Scientist: The target is an arginine transporter from Alphaproteobacteria: MKTFAFAAALAVFSVPVIEAHAGPIESACLRSDRPGASRGLCGCIQNAADLTLTRGDQKQAARFFRDPHEAQEVRQSDRRRDAAFWERYRRFGATAEAFCS
The starting binder is a nanobody: EVQLVESGGGLVQAGGSLRLFCAASGFTLSDYDTAWLRQAPGKRREWVAYITYDGSTYYADSVRDRFTISRDNAKNTVSLQMNSLKPEDTAIYFCAAGRMLIIDDDEVYLLGAHWGQGTQVTVSS

In silico complex, binder last:
Amino acid sequence: MKTFAFAAALAVFSVPVIEAHAGPIESACLRSDRPGASRGLCGCIQNAADLTLTRGDQKQAARFFRDPHEAQEVRQSDRRRDAAFWERYRRFGATAEAFCS
Amino acid sequence: EVQLVESGGGLVQAGGSLRLFCAASGFTLSDYDTAWLRQAPGKRREWVAYITYDGSTYYADSVRDRFTISRDNAKNTVSLQMNSLKPEDTAIYFCAAGRMLIIDDDEVYLLGAHWGQGTQVTVSS
Repeated sequence: MKTFAFAAALAVFSVPVIEAHAGPIESACLRSDRPGASRGLCGCIQNAADLTLTRGDQKQAARFFRDPHEAQEVRQSDRRRDAAFWERYRRFGATAEAFCS
Repeated sequence: EVQLVESGGGLVQAGGSLRLFCAASGFTLSDYDTAWLRQAPGKRREWVAYITYDGSTYYADSVRDRFTISRDNAKNTVSLQMNSLKPEDTAIYFCAAGRMLIIDDDEVYLLGAHWGQGTQVTVSS
């Protein structure tokens, strides 16, 4: 007669501590000279960007952050060549508005 | 306490003019980007014009050359002069001031924003 003991194995999840660095959106926001830029707001906008934009997208969007109208001019050029980027960018804007108030 | 209050809406004949005002209390509009947006029945809210904290002005294509946004820092107001009004300009007009804005085509996203209650503009043919 054989007894099977089930040992519950507790998996110890080791999460490496990664020192957070300001992402491209947060950095652009903080350097914008906007009176409304704060560490809280700029950090929140970076979080929205991390949820919605690729790293490459964030570099592009950082350029628009200094001059928001530039994004509209680029988008309204003769051809929309990167529809996927603009869909992600719209989602970024909506996410930031919803969470960063 | 923080407030934005719109005024100046009403009924006007096509080809006519209106001037909308947005008065702020509890904060300084020149520290914000301020937008006029509109929402017609059954339509999405769309931006019409905005003025940045540093005074630069921008307009949606549908209103370019007919509407003029301006800010009076002494009165802490933003206004929208609307000329050559068309029936398609009929909407509720909202004033909003955001610490940041994000622009995507006909959408403006206002971050850290204060919003007015809206004022009705009706343009009859």
Where do they meet?

Colleague: Numbering each chain sequentially, the site includes target loop residues R34, P35, G36, C100 and S101, and helical surfaces around L41, I45, F65 to Q72, and W86 to E97. The binder's CDR3 loop makes most of the contacts. All structures and binding outcomes here are calculated, not measured.

Scientist: Binder M100, in CDR3, rests against target C29, R34, A37 and F65. Is it true that M100Y leaves binding about the same?

Colleague: False; predicted binding is far worse. No reliable pose emerges, but a rigid aromatic ring may be too bulky for this space.

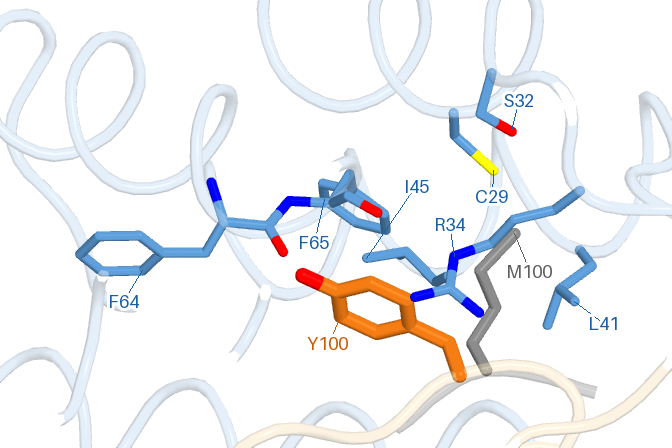
M100Y, with the old side chain gray, the new one orange, and target residues including C29, R34 and F65 blue. The close-ups each come from a single predicted structure, whose polar contacts are dashed; only those that persist from model to model count as bonds in the text.

Scientist: In CDR3, L101 touches target P68, and I103 touches target P68 and Q72. How does L101Y/I103T look?

Colleague: Very poor: predicted binding deteriorates sharply, with no dependable pose. This patch may prefer the original hydrophobic shapes, though neither mutation can be blamed alone.

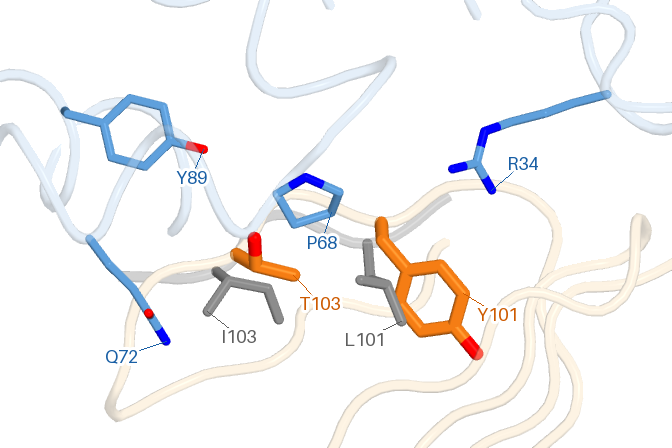
L101Y/I103T near target P68 and Q72.

Scientist: The backbone of CDR3's L110 hydrogen-bonds to target E97. Would you expect L110K to destabilise the complex?

Colleague: Yes, severely, according to the prediction. Lysine might seem suited to a nearby glutamate, but the pose is too uncertain for contacts to explain the loss.

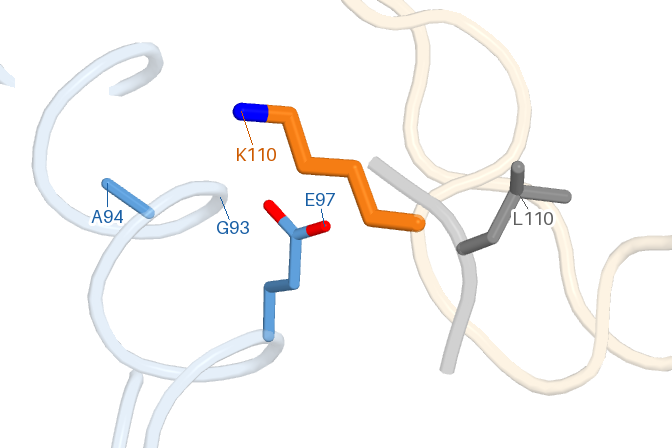
L110K near target G93, A94 and E97.

Scientist: R99, in CDR3, lies against target G36 and L41. Is R99N an improvement or a regression?

Colleague: A large predicted regression, without a trustworthy pose. Asparagine probably lacks the reach to cover that surface.

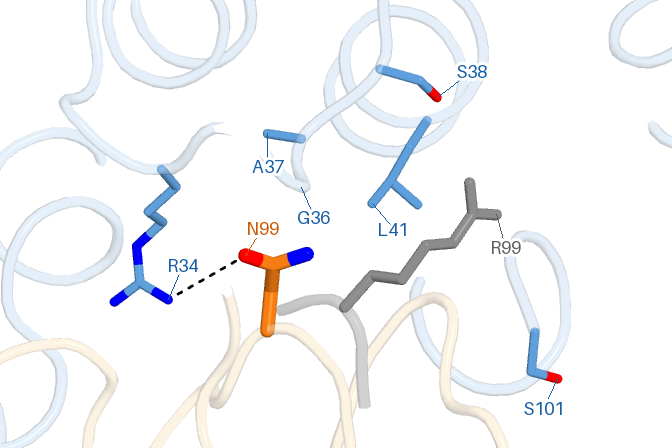
R99N near target G36, L41 and S101.

Scientist: Back at binder L110, with its backbone bond to target E97, what does L110D do to affinity?

Colleague: Computed affinity falls steeply, and the binder cannot be placed reliably. Repulsion from target E97 could contribute, but since lysine also fares badly, losing leucine's hydrophobic character is a likelier shared cause.

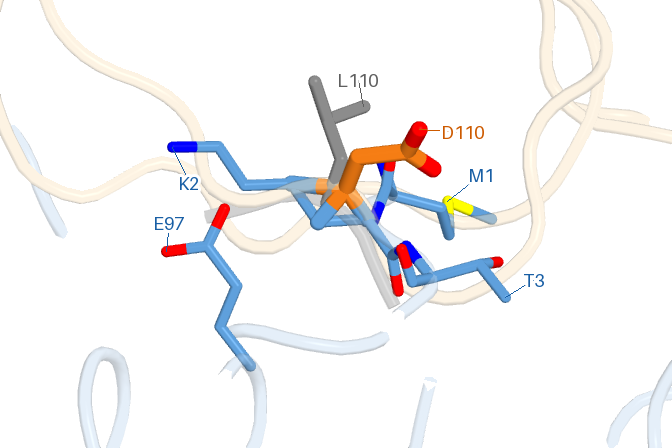
L110D with target M1, K2, T3 and E97.

Scientist: M100Q replaces the binder methionine beside target C29, R34, A37 and F65. Is this candidate a worse binder?

Colleague: No, it is predicted to bind better and becomes the best design so far. Glutamine still touches target R34 and F65 and adds a hydrogen bond to the F65 backbone, although binder D105 loses its salt bridge to target R75. A slender side chain with a polar tip seems to fit where tyrosine does not.

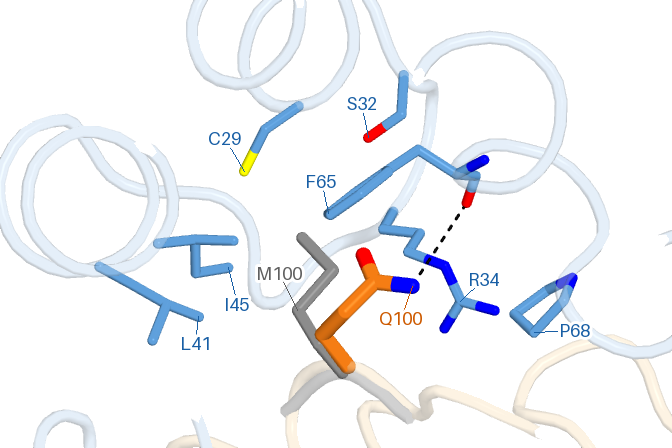
M100Q near target C29, R34 and F65.

Scientist: With M100Q carried forward, CDR3's D105 touches target R75, and its backbone hydrogen-bonds to target Q72. True or false: the D105P candidate binds about equally well?

Colleague: False; modelled binding is worse. Proline contacts target A71, Q72, R75 and W86, and binder D106 gains a salt bridge to target R75. The backbone hydrogen bond disappears, however, which may outweigh those gains in this design.

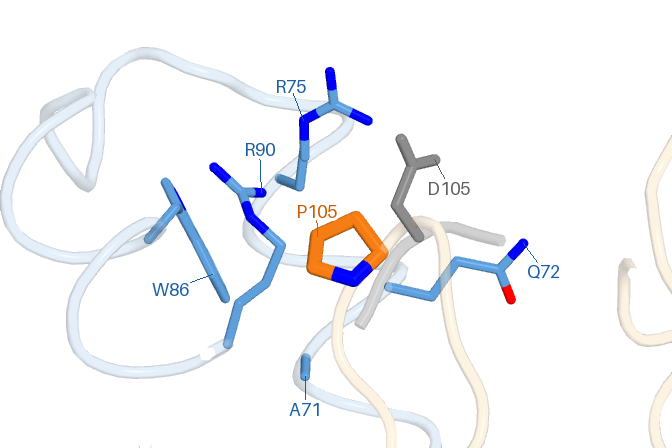
D105P near target A71, Q72, R75 and W86.

Scientist: CDR3's I102 nestles against target Y89, F92 and G93. How does I102T look for binding?

Colleague: Poor, with a large predicted loss and no credible pose. The smaller, more polar threonine probably covers this aromatic patch badly.

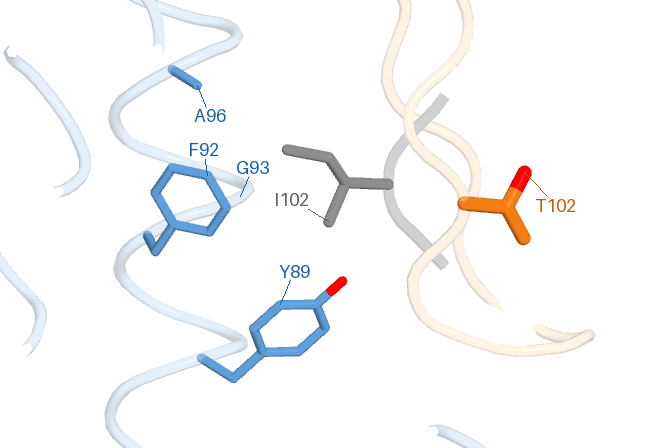
I102T near target Y89, F92 and G93.

Scientist: D31 in CDR1 touches target P35, while L111 in CDR3 touches target I45 and A96. Would D31L/L111V destabilise the complex?

Colleague: No, it is expected to stabilise it, so both mutations join M100Q. L31 stays on target P35, and V111 keeps leucine's partners while adding target C100. Framework R45 regains a salt bridge to target E97 that the starting design has, and binder Q100 stops packing against target R34. Leucine may suit the nonpolar proline ring and valine may fit more neatly, but their contributions cannot be separated.

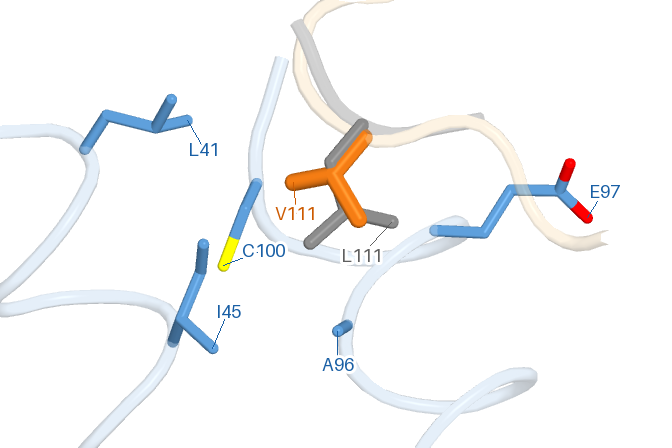
L111V near target I45, A96 and C100.

Scientist: In this new background, binder D105 touches only target R75. Is D105P an improvement or a regression here?

Colleague: A predicted improvement, and it is kept. Proline now lies against target R79 and W86. Binder Q100 gains a hydrogen bond to target R34, and binder W47 and I103 pick up target Q72, while binder D104 loses its salt bridge to target R75 and V111 leaves target C100. This time aspartate has no backbone bond to give up, which may explain why the same mutation has the opposite effect.

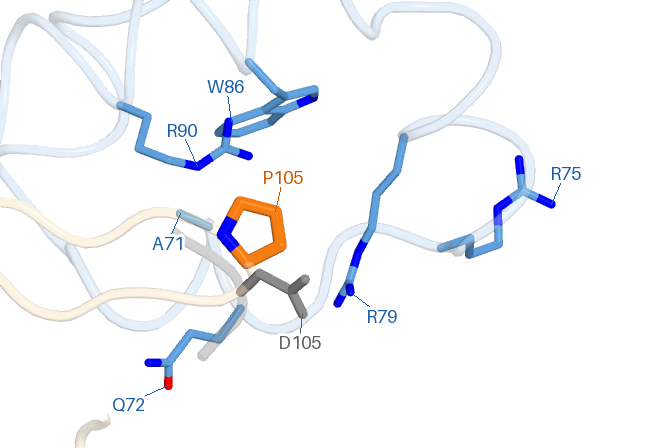
D105P near target R75, R79 and W86.

Scientist: CDR2's Y50 now hydrogen-bonds to target Q72. Binder Q100 hydrogen-bonds to target R34 and touches target I45 and F65. How does Y50T/Q100L affect affinity?

Colleague: Predicted affinity drops greatly. The binder shifts, neither new residue holds a consistent contact, and binder R99 ends up near the like-charged target R34. The lost hydrogen bonds may help set the orientation, though either mutation could be responsible.

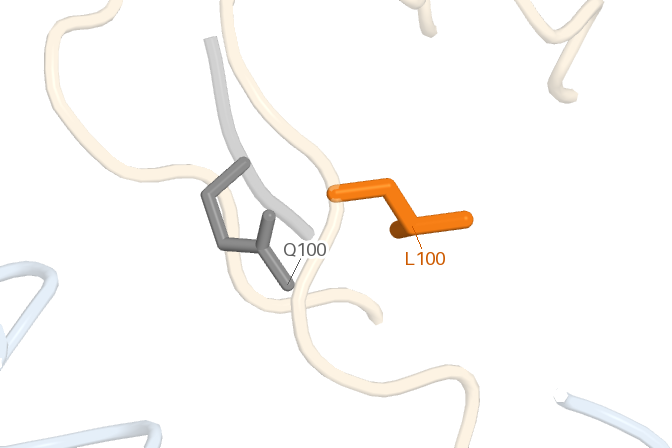
Q100L, with the old binder laid onto the new pose and no target residue close enough to draw.

Scientist: Binder R99 touches target G36 and L41 and hydrogen-bonds to the backbone of target S101. G112, also in CDR3, bonds backbone to backbone with target C100. Is binding worse after R99G/G112P?

Colleague: Yes, far worse in the prediction, with no reliable pose. Glycine removes the long side chain, and proline restricts the backbone and has no amide hydrogen to donate. Either could undo an anchor.

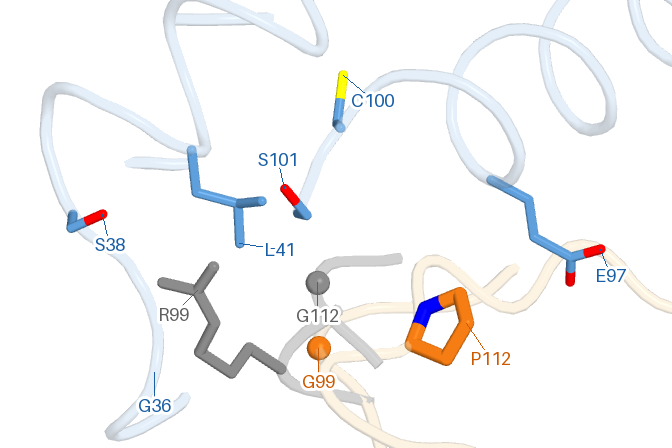
R99G/G112P laid onto the earlier design's pose, near target G36, L41, C100 and S101.

Scientist: CDR2's Y53 covers target D33, R34 and P35. Is it true that Y53D binds about as well as the best design so far?

Colleague: False; computed binding is weaker. Aspartate forms a salt bridge with target R34, but that apparently does not repay the loss of the ring's broad contact with the loop.

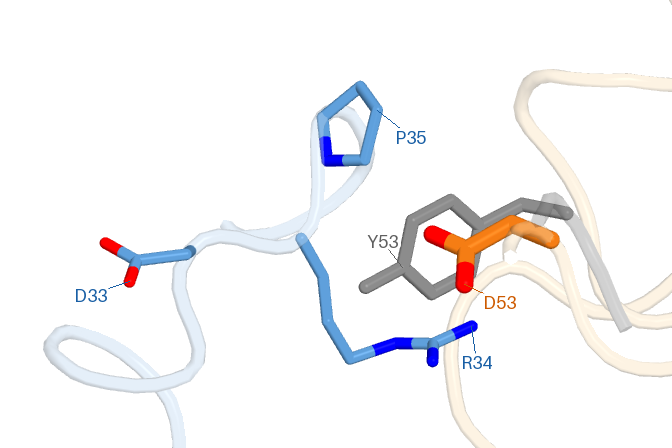
Y53D near target D33, R34 and P35.

Scientist: How does R99G look alone, replacing the binder arginine that reaches target G36, L41 and S101?

Colleague: Poor; predicted binding deteriorates greatly. Glycine only grazes target G36 and L41, and the bond to target S101 is gone. Together with R99N, this suggests that the position needs arginine's length and hydrogen-bonding tip.

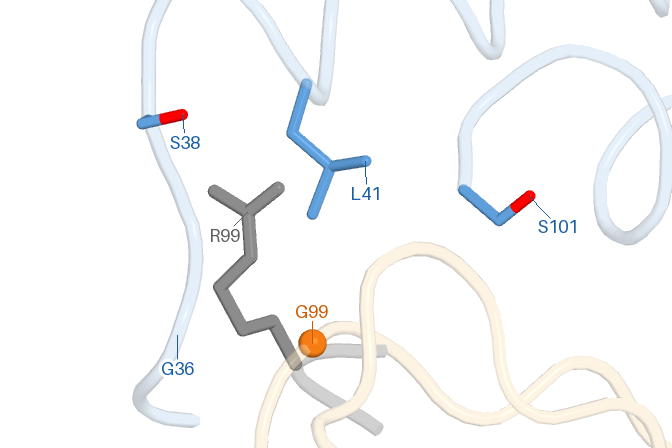
R99G near target G36, L41 and S101.

Scientist: Binder I103 sits against target P68 and Q72. Would you expect I103F to destabilise the complex?

Colleague: No, modelled stability is about the same, and isoleucine stays. The ring keeps both partners and adds target H69. Binder D104 recovers its salt bridge to target R75, but P105 loses target R79 and W86, so gains and losses may cancel.

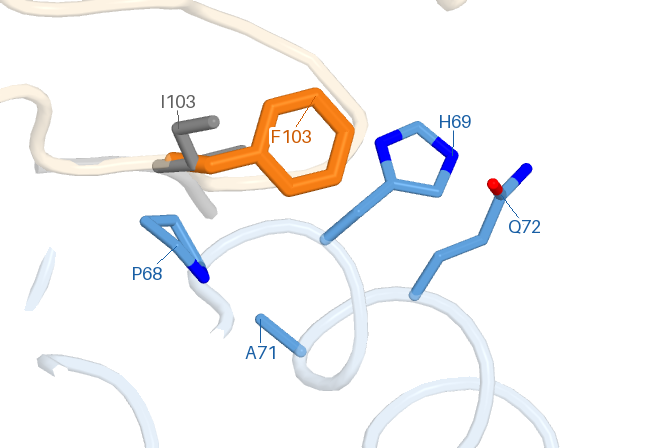
I103F near target P68, H69 and Q72.

Scientist: Binder I102 contacts target F65, Y89, F92 and G93, and L110 retains its backbone bond to target E97. Is I102F/L110R an improvement or a regression?

Colleague: A large predicted regression. F102 trades target Y89 for A96. R110 keeps the backbone bond and adds a salt bridge to target E97, but binder R45 loses its own. The ring may fit poorly, and the new bridge may merely replace an old one; the pair leaves the cause open.

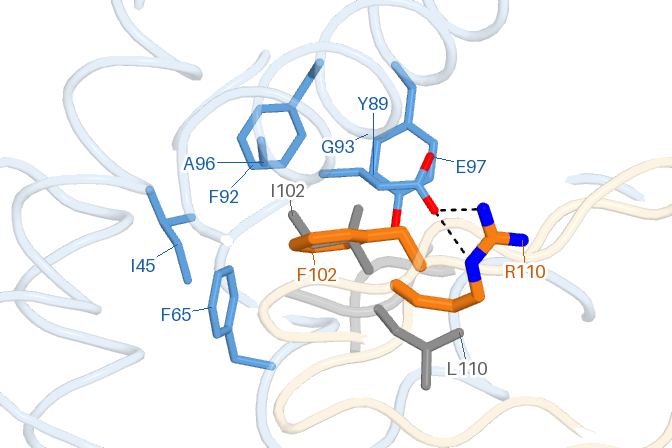
I102F/L110R near target F65, Y89, F92 and E97.

Scientist: Returning to binder I103, against target P68 and Q72, what does I103P do to affinity?

Colleague: Expected affinity decreases. Proline touches target F64 and P68, and its backbone hydrogen-bonds to target Y89. However, both it and binder W47 lose target Q72, and binder R45 loses its salt bridge. Since phenylalanine is tolerated, proline's constraint on the loop is a plausible cause.

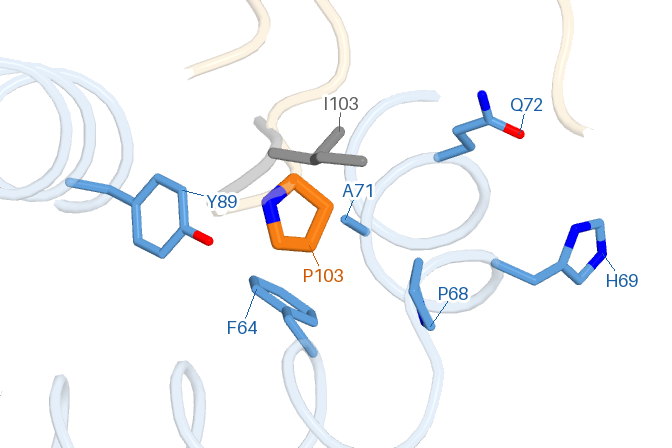
I103P near target F64, P68, Q72 and Y89.

Scientist: Binder L101 leans on target P68. Does L101E make a worse binder?

Colleague: Yes, it is predicted to be much worse. Glutamate finds no lasting partner, and binder Q100 loses its hydrogen bond to target R34. A charged group is probably a poor match for the proline ring.

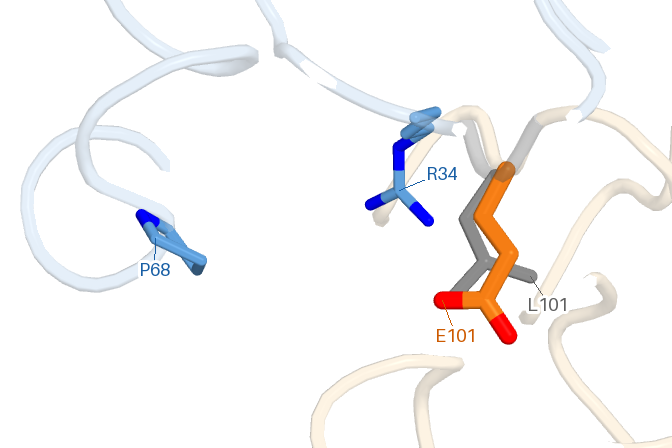
L101E near target R34 and P68.

Scientist: Which design is best overall?

Colleague: D31L/M100Q/D105P/L111V, which has a confidently modelled interface and is predicted to bind far better than the start: EVQLVESGGGLVQAGGSLRLFCAASGFTLSLYDTAWLRQAPGKRREWVAYITYDGSTYYADSVRDRFTISRDNAKNTVSLQMNSLKPEDTAIYFCAAGRQLIIDPDEVYLVGAHWGQGTQVTVSS

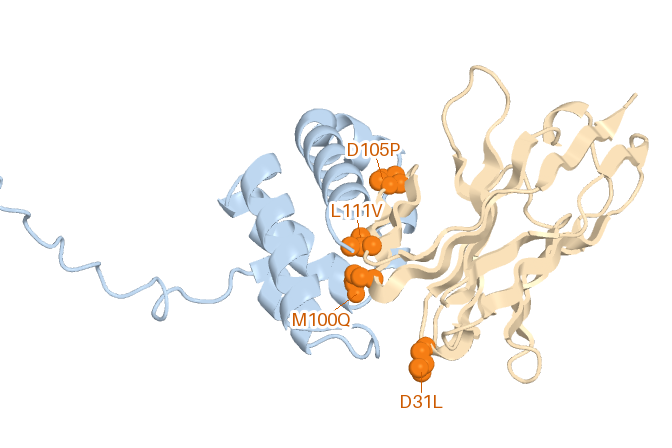
The whole final complex, with the target pale blue, the binder pale orange, and side chains that differ from the start as orange spheres.

Scientist: So what does this target want from a binder?

Colleague: The predictions favor a CDR3 that combines hydrophobic packing with well-placed hydrogen bonds. Long R99 reaches target L41 and S101, and slender, polar Q100 fits between target R34 and F65. Aliphatic L101 and I102 cover target P68 and the aromatic patch, while binder position 103 accepts isoleucine or phenylalanine. Binder L110 and G112 supply backbone bonds, and outside CDR3, aromatic Y53 covers the target loop around R34. Binder L31 and V111 are favored as a pair, and P105 helps only in the candidate that carries them.

In the binder, the predictions disfavor shortening R99, tyrosine at 100, glutamate at 101, threonine at 102, proline at 103, charge at 110 and aspartate at 53. They also suggest that a new salt bridge is no reason to give up good packing.